# Edits to a minibinder against LptE

The target was the LPS-assembly lipoprotein LptE from Microbulbifer.

Target sequence: MKKILVRTLSALLAVSLISSCGWHLRGAPKNFPPGSELYITAEDPRSDIAEELTRLLRSGGIPMAETPALADYVLTIHKEEERRRTVAVNAKGRVAEYELITSALYSVADSNGRVLLNNAEADVYRALEWDDTETVSKGEEELLLREEMRRELISRIIDRLRRIDVSATLEERSY

Starting binder sequence: SRRRDRRFRRWIERQFRQIRRYLRQGRYDDAMRVLQEIRRALKRNPFLRRYFRRNPEKYRLYYKYFMTYYDWQQQ

Predicted complex (target, then binder):
Amino acid sequence: MKKILVRTLSALLAVSLISSCGWHLRGAPKNFPPGSELYITAEDPRSDIAEELTRLLRSGGIPMAETPALADYVLTIHKEEERRRTVAVNAKGRVAEYELITSALYSVADSNGRVLLNNAEADVYRALEWDDTETVSKGEEELLLREEMRRELISRIIDRLRRIDVSATLEERSY
Amino acid sequence: SRRRDRRFRRWIERQFRQIRRYLRQGRYDDAMRVLQEIRRALKRNPFLRRYFRRNPEKYRLYYKYFMTYYDWQQQ
């Protein structure tokens, strides 16, 4: 009895580990017709979000086009914004807390120019406790938070891409 | 080959000129049809794809005109 139970538990654990390897990183990797290629670009030539998105999606097994002309879908990052706003002050009137905001505005179109997402927005918010007597260490903490927020922003964009309903937008074309 | 690249350059420049003419006339769907011809040629011809990789400004022009059509649709 006990030996069979241990074997069964070990098998369940092994299956769970195998099942989790590919799915927990990205969710469902293919939200487009099989073999569809995606091209990602940003309107700001200094931006690197499009390259980072491309690397992440490619590593997740999504076919990426070399050019917009070869793509079945084109994602454009229209705007990226990082903001910091004061949300609390201390008794001396100095900042006690910031809200950090990272956002992106983006659109997706198919190869015929049909719009699948128009000016979709992704936002990430974090609180940062501030101490004006330790600005160097708090500034370093903000940099680490910004890196985490950027990764979450990218994850939210990827998750939204996986939910595009190509069939619903196709019905809007027939006029 | 140098001769092939000159043919590709002349061909793509004609396509982009035709796109610009259609756009100046407000003929956005006609401009998109020319964009689709460029796309079909790239899908069929590996040498044309290599030419575009060596001449990346052609990608940027294609994308610029593609987004011009996209923006028009959204107004």
């Amino acid at each position: 009895m006990k030996k069979i139970l241990v074997r069964t538990l070990s098998a369940l654990l092994a299956v769970s580990l195998i099942s989790s390897c590919g799915w927990h990183l990205r969710g469902a990797p293919k939200n487009f017709p099989p073999g569809s290629e995606l091209y990602i670009t940003a309107e700001d030539p200094r931006s690197d979000i499009a390259e980072e998105l491309t690397r992440l999606l490619r590593s997740g097994g999504i076919p990426m086009a070399e050019t917009p002309a070869l793509a079945d879908y084109v994602l454009t990052i229209h705007k990226e914004e990082e903001r910091r706003r004061t949300v609390a002050v201390n008794a001396k009137g100095r900042v006690a807390e910031y809200e950090l905001i990272t956002s992106a505005l983006y659109s997706v179109a198919d190869s015929n120019g049909r719009v699948l997402l128009n000016n979709a927005e992704a936002d990430v918010y974090r609180a940062l406790e501030w101490d004006d007597t330790e600005t160097v260490s708090k500034g370093e903490e903000e940099l680490l938070l910004r890196e985490e927020m950027r990764r979450e922003l990218i994850s939210r964009i990827i998750d939204r891409l996986r939910r595009i309903d190509v069939s619903a937008t196709l019905e809007e074309r027939s006029y | 080959s140098r001769r092939r690249d000159r043919r590709f350059r002349r061909w793509i420049e004609r396509q982009f000129r035709q796109i610009r003419r259609y756009l100046r006339q407000g003929r956005y769907d006609d401009a998109m049809r020319v964009l689709q011809e460029i796309r079909r040629a790239l899908k069929r011809n590996p040498f044309l794809r290599r030419y575009f990789r060596r001449n990346p400004e052609k990608y940027r022009l294609y994308y610029k005109y593609f987004m011009t059509y996209y923006d028009w649709q959204q107004q």

All structures were modelled, and the effects on binding were predicted from them, not measured.

1. Arg53Ile replaced a positive charge in binder helix 3 with a branched hydrophobic side chain. The starting design had no reliable placement on LptE, so Arg53 had no assignable partners. The edit gave a predicted loss and was dropped. The variant could not be placed reliably either, leaving the loss unexplained.

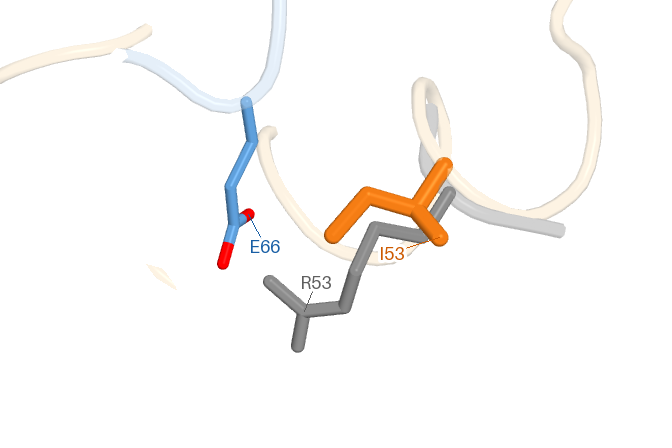
Arg53Ile is shown with target Glu66, with the old side chain gray, the new one orange and the target blue. Each close-up shows one of several predicted models, with close polar atoms joined by dashes; the description keeps to bonds found in a majority of the models.

2. Leu42Arg put a charge in binder helix 2, replacing a leucine whose contacts were likewise unknown. Predicted affinity fell, and leucine stayed. The variant's position on the target was also uncertain, so no contact could account for the result.

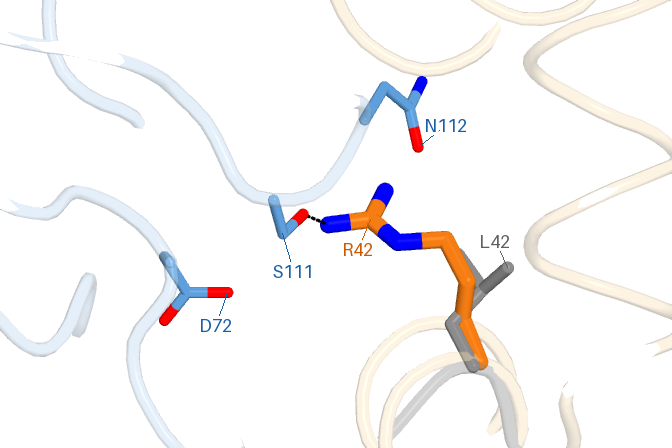
Leu42Arg is shown with target Asp72, Ser111 and Asn112, with the old binder laid onto the new pose.

3. Gln18Glu exchanged an amide in binder helix 1, with no established target partner, for a similarly sized acid. Predicted binding was essentially unchanged, and the edit was not kept. The binder still lacked a dependable binding mode.

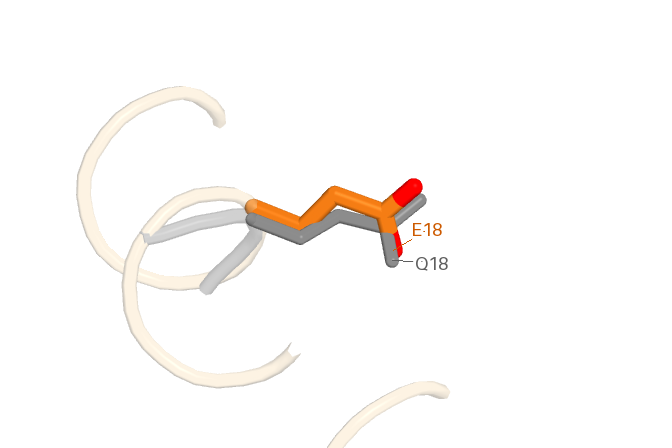
Gln18Glu is shown with no target residue close enough to draw.

4. Tyr70Val replaced a large aromatic residue in binder helix 4, also without assignable contacts, with a compact hydrophobic one. The predicted gain was large, and this variant became the working design. The binder now had a well-defined placement, with Val70 against target Gly113. Glycine lets a partner approach the backbone closely, and valine probably fitted where tyrosine was too bulky.

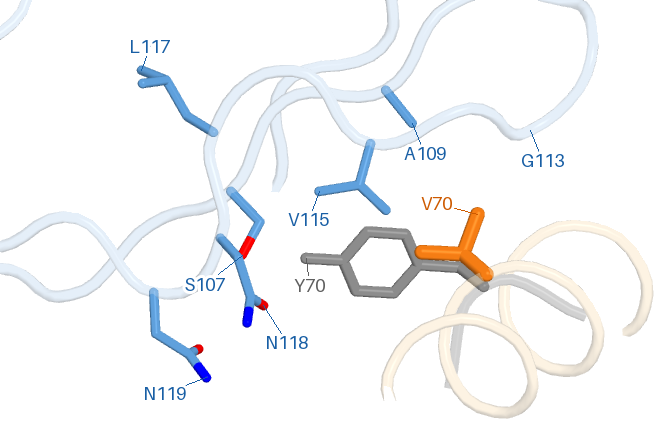
Tyr70Val is shown with target residues including Ala109, Gly113 and Val115.

5. Met32Gln made a side chain in binder helix 2 more polar, where methionine had rested against target Asn112. The edit was computed to be unfavorable and was set aside. Gln32 formed a hydrogen bond to the Asn112 backbone, but this may not have repaid the lost packing and the cost of stripping water from an amide.

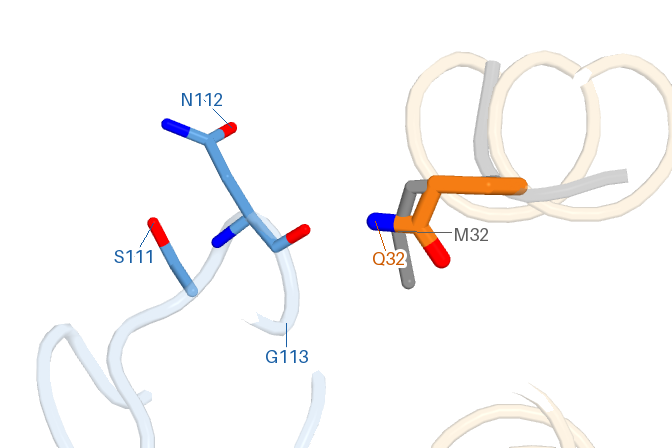
Met32Gln is shown with target Ser111, Asn112 and Gly113.

6. Arg53Ile was tried again, now alongside Val70, in a design where Arg53 formed a salt bridge with target Glu66. Predicted affinity rose, and the edit joined the working design. Ile53 lay against target Glu66 and Thr67. Binder Phe52 gained contact with target Thr67 and Ala69, binder Tyr59 shifted from target Ala69 to Pro68, and binder Gln74 stopped packing against target Asn118. A closer fit along target residues 66 to 69 plausibly outweighed the salt bridge. The contrast with trial 1 suggested that this benefit required an already seated binder.

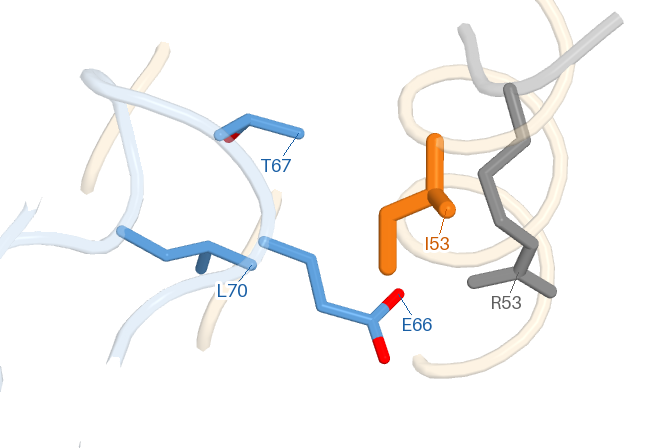
Arg53Ile is shown with target Glu66, Thr67 and Leu70.

7. Phe66Ser put a small polar residue in binder helix 4, where the ring had covered target Val74, Ala109, Ser111 and Gly113. By the model, the variant was far less likely to bind, so phenylalanine stayed. With serine, the binder had no convincing placement, suggesting that the ring was a hydrophobic anchor.

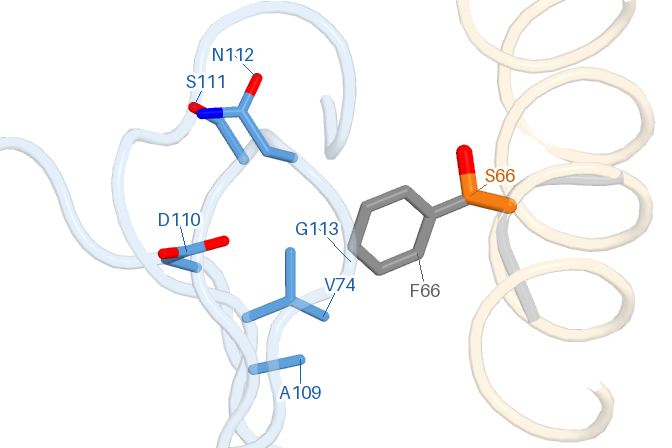
Phe66Ser is overlaid on the earlier design's pose, with target residues including Val74, Ala109, Ser111 and Gly113.

8. Gln74Thr shortened a residue in binder helix 4 that touched target Val115 and hydrogen-bonded to target Asn118. Predicted affinity held about level, and glutamine was retained. Thr74 contacted both partners without the hydrogen bond, so that bond probably added little that packing could not replace.

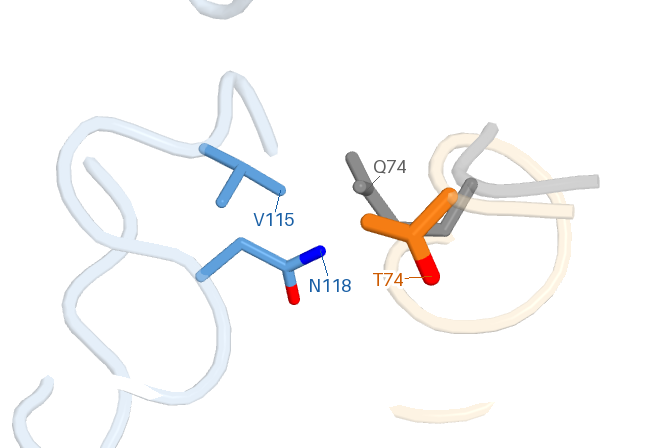
Gln74Thr is shown with target Val115 and Asn118.

9. Met32Ile exchanged the binder methionine lying against target Asn112 for another hydrophobic residue. A large predicted loss followed, and the edit was rejected. The variant could no longer be positioned with confidence. Isoleucine is shorter and branches near the backbone, so this result and the glutamine trial together suggested a need for both flexible reach and nonpolar character.

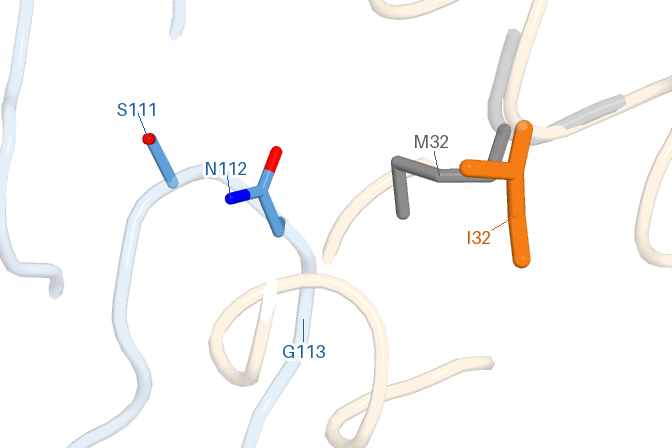
Met32Ile is overlaid on the earlier design's pose, with target Ser111, Asn112 and Gly113.

10. Tyr63Phe removed a hydroxyl from binder helix 4. The tyrosine had pressed against target Thr41, Pro68 and Val74 and hydrogen-bonded to target Thr76. Predicted affinity fell sharply, and tyrosine stayed. Phe63 still met Thr41 and Pro68 but lost both the hydrogen bond and the Val74 contact. The hydroxyl probably helped hold the ring in place as well as supplying a polar interaction.

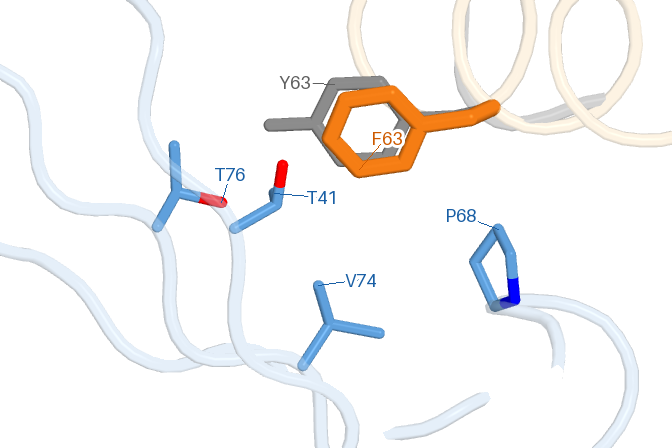
Tyr63Phe is shown with target Thr41, Pro68, Val74 and Thr76.

11. Gln25Arg added a positive charge to binder helix 1, where glutamine made no persistent contact with LptE. The edit was computed to be roughly neutral and was not carried forward. Arginine found no lasting partner either, consistent with a position outside the interface.

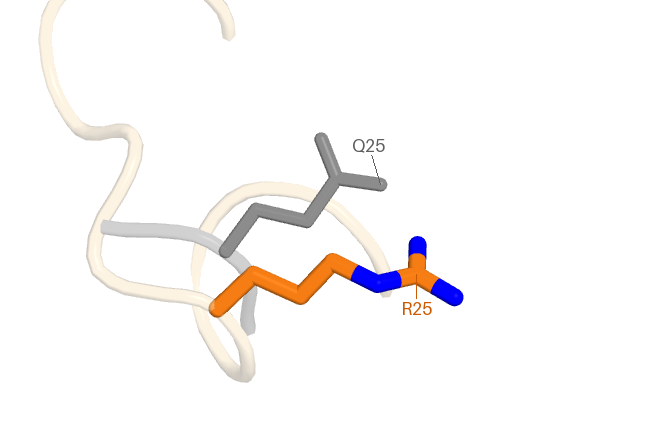
Gln25Arg is shown with no target residue near enough to draw.

12. Val70Ala trimmed the binder side chain that sat against target Gly113. It was computed to be strongly unfavorable, and valine remained. Ala70 still touched Gly113, so the partner alone did not explain the loss. With tyrosine also far behind valine, the likely issue was size: alanine filled too little space and tyrosine too much.

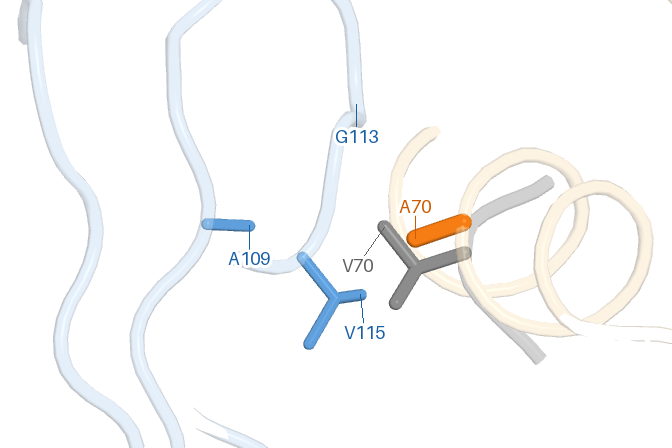
Val70Ala is shown with target Ala109, Gly113 and Val115.

13. Tyr59Gly removed a side chain from binder helix 4 that had leaned on target Thr67 and Pro68. The variant was more likely to bind, by the model, and became the working design. Gly59 only grazed those residues, while binder Leu42 gained contact with target Leu70. Removing the ring may have let helix 2 settle closer to the target.

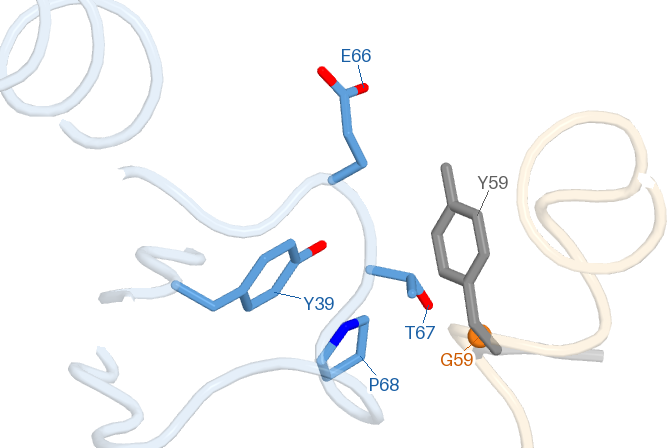
Tyr59Gly is shown with target Tyr39, Glu66, Thr67 and Pro68.

14. Arg39Leu placed a hydrophobic residue in binder helix 2. On the target, the arginine had hydrogen-bonded to the backbone of Ala69 and Ala71, formed a salt bridge with Asp72 and rested against Ser111. The predicted loss was large, and arginine was kept. No reliable binding mode remained, probably because leucine's side chain could supply neither the charge nor the hydrogen bonds.

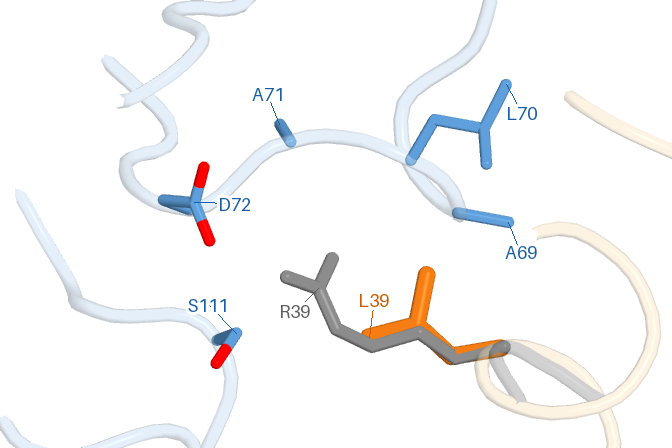
Arg39Leu is overlaid on the earlier design's pose, with target Ala69, Leu70, Ala71, Asp72 and Ser111.

15. Arg39Glu reversed the charge of the same binder residue, which engaged target Asp72, Ser111 and the backbone of Ala69 and Ala71. Predicted affinity fell steeply, leaving the working design unchanged. This variant's placement was also uncertain. Glutamate would be expected to repel Asp72, but the loss with uncharged leucine suggested that removing arginine's interactions was damaging in itself.

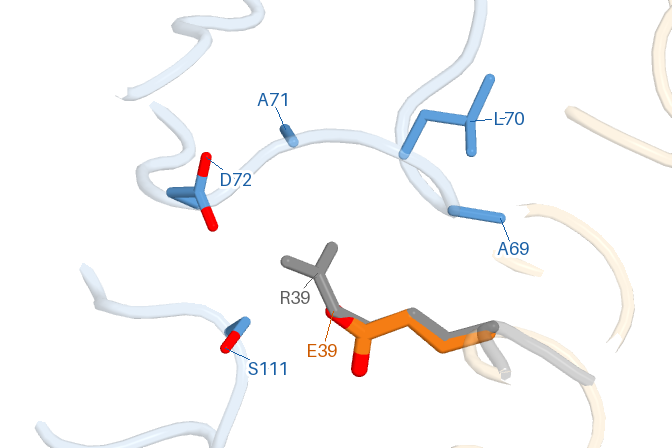
Arg39Glu is overlaid on the earlier design's pose, with target Ala69, Leu70, Ala71, Asp72 and Ser111.

The best design overall carried Tyr70Val, Arg53Ile and Tyr59Gly. It had a confidently modelled interface and a large predicted gain over the start.

Final binder sequence: SRRRDRRFRRWIERQFRQIRRYLRQGRYDDAMRVLQEIRRALKRNPFLRRYFIRNPEKGRLYYKYFMTYVDWQQQ

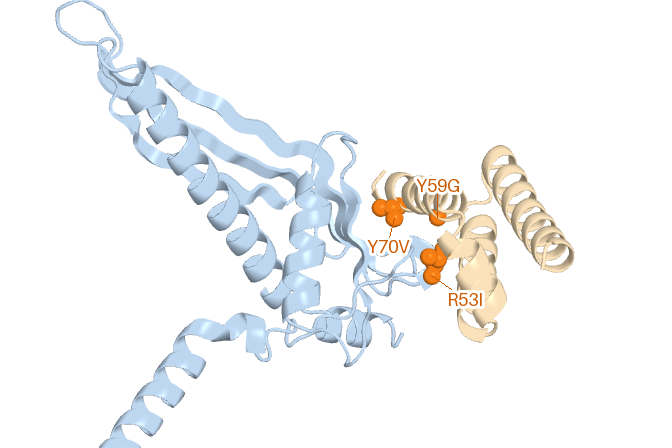
The whole final complex is shown with the target pale blue, the binder pale orange and the side chains that differ from the start as orange spheres.

Against this target, the predictions favored a binder anchored by helices 2 and 4. In helix 2, they favored arginine at 39, to engage target Asp72 and the nearby backbone, and flexible, nonpolar methionine at 32, against target Asn112. In helix 4, they favored tyrosine at 63 with its hydroxyl reaching target Thr76, phenylalanine at 66 over target Val74 and Ala109, and a valine-sized side chain at 70 against target Gly113.

Along target residues 66 to 70, the seated binder fared better with hydrophobic isoleucine at 53 and glycine at 59. Binder positions 18, 25 and 74 were indifferent to the one edit tried at each. The predictions argued against leucine or glutamate at binder position 39, a polar or branched replacement at 32, loss of the hydroxyl at 63 or the ring at 66, and either a bulky or a very small residue at 70.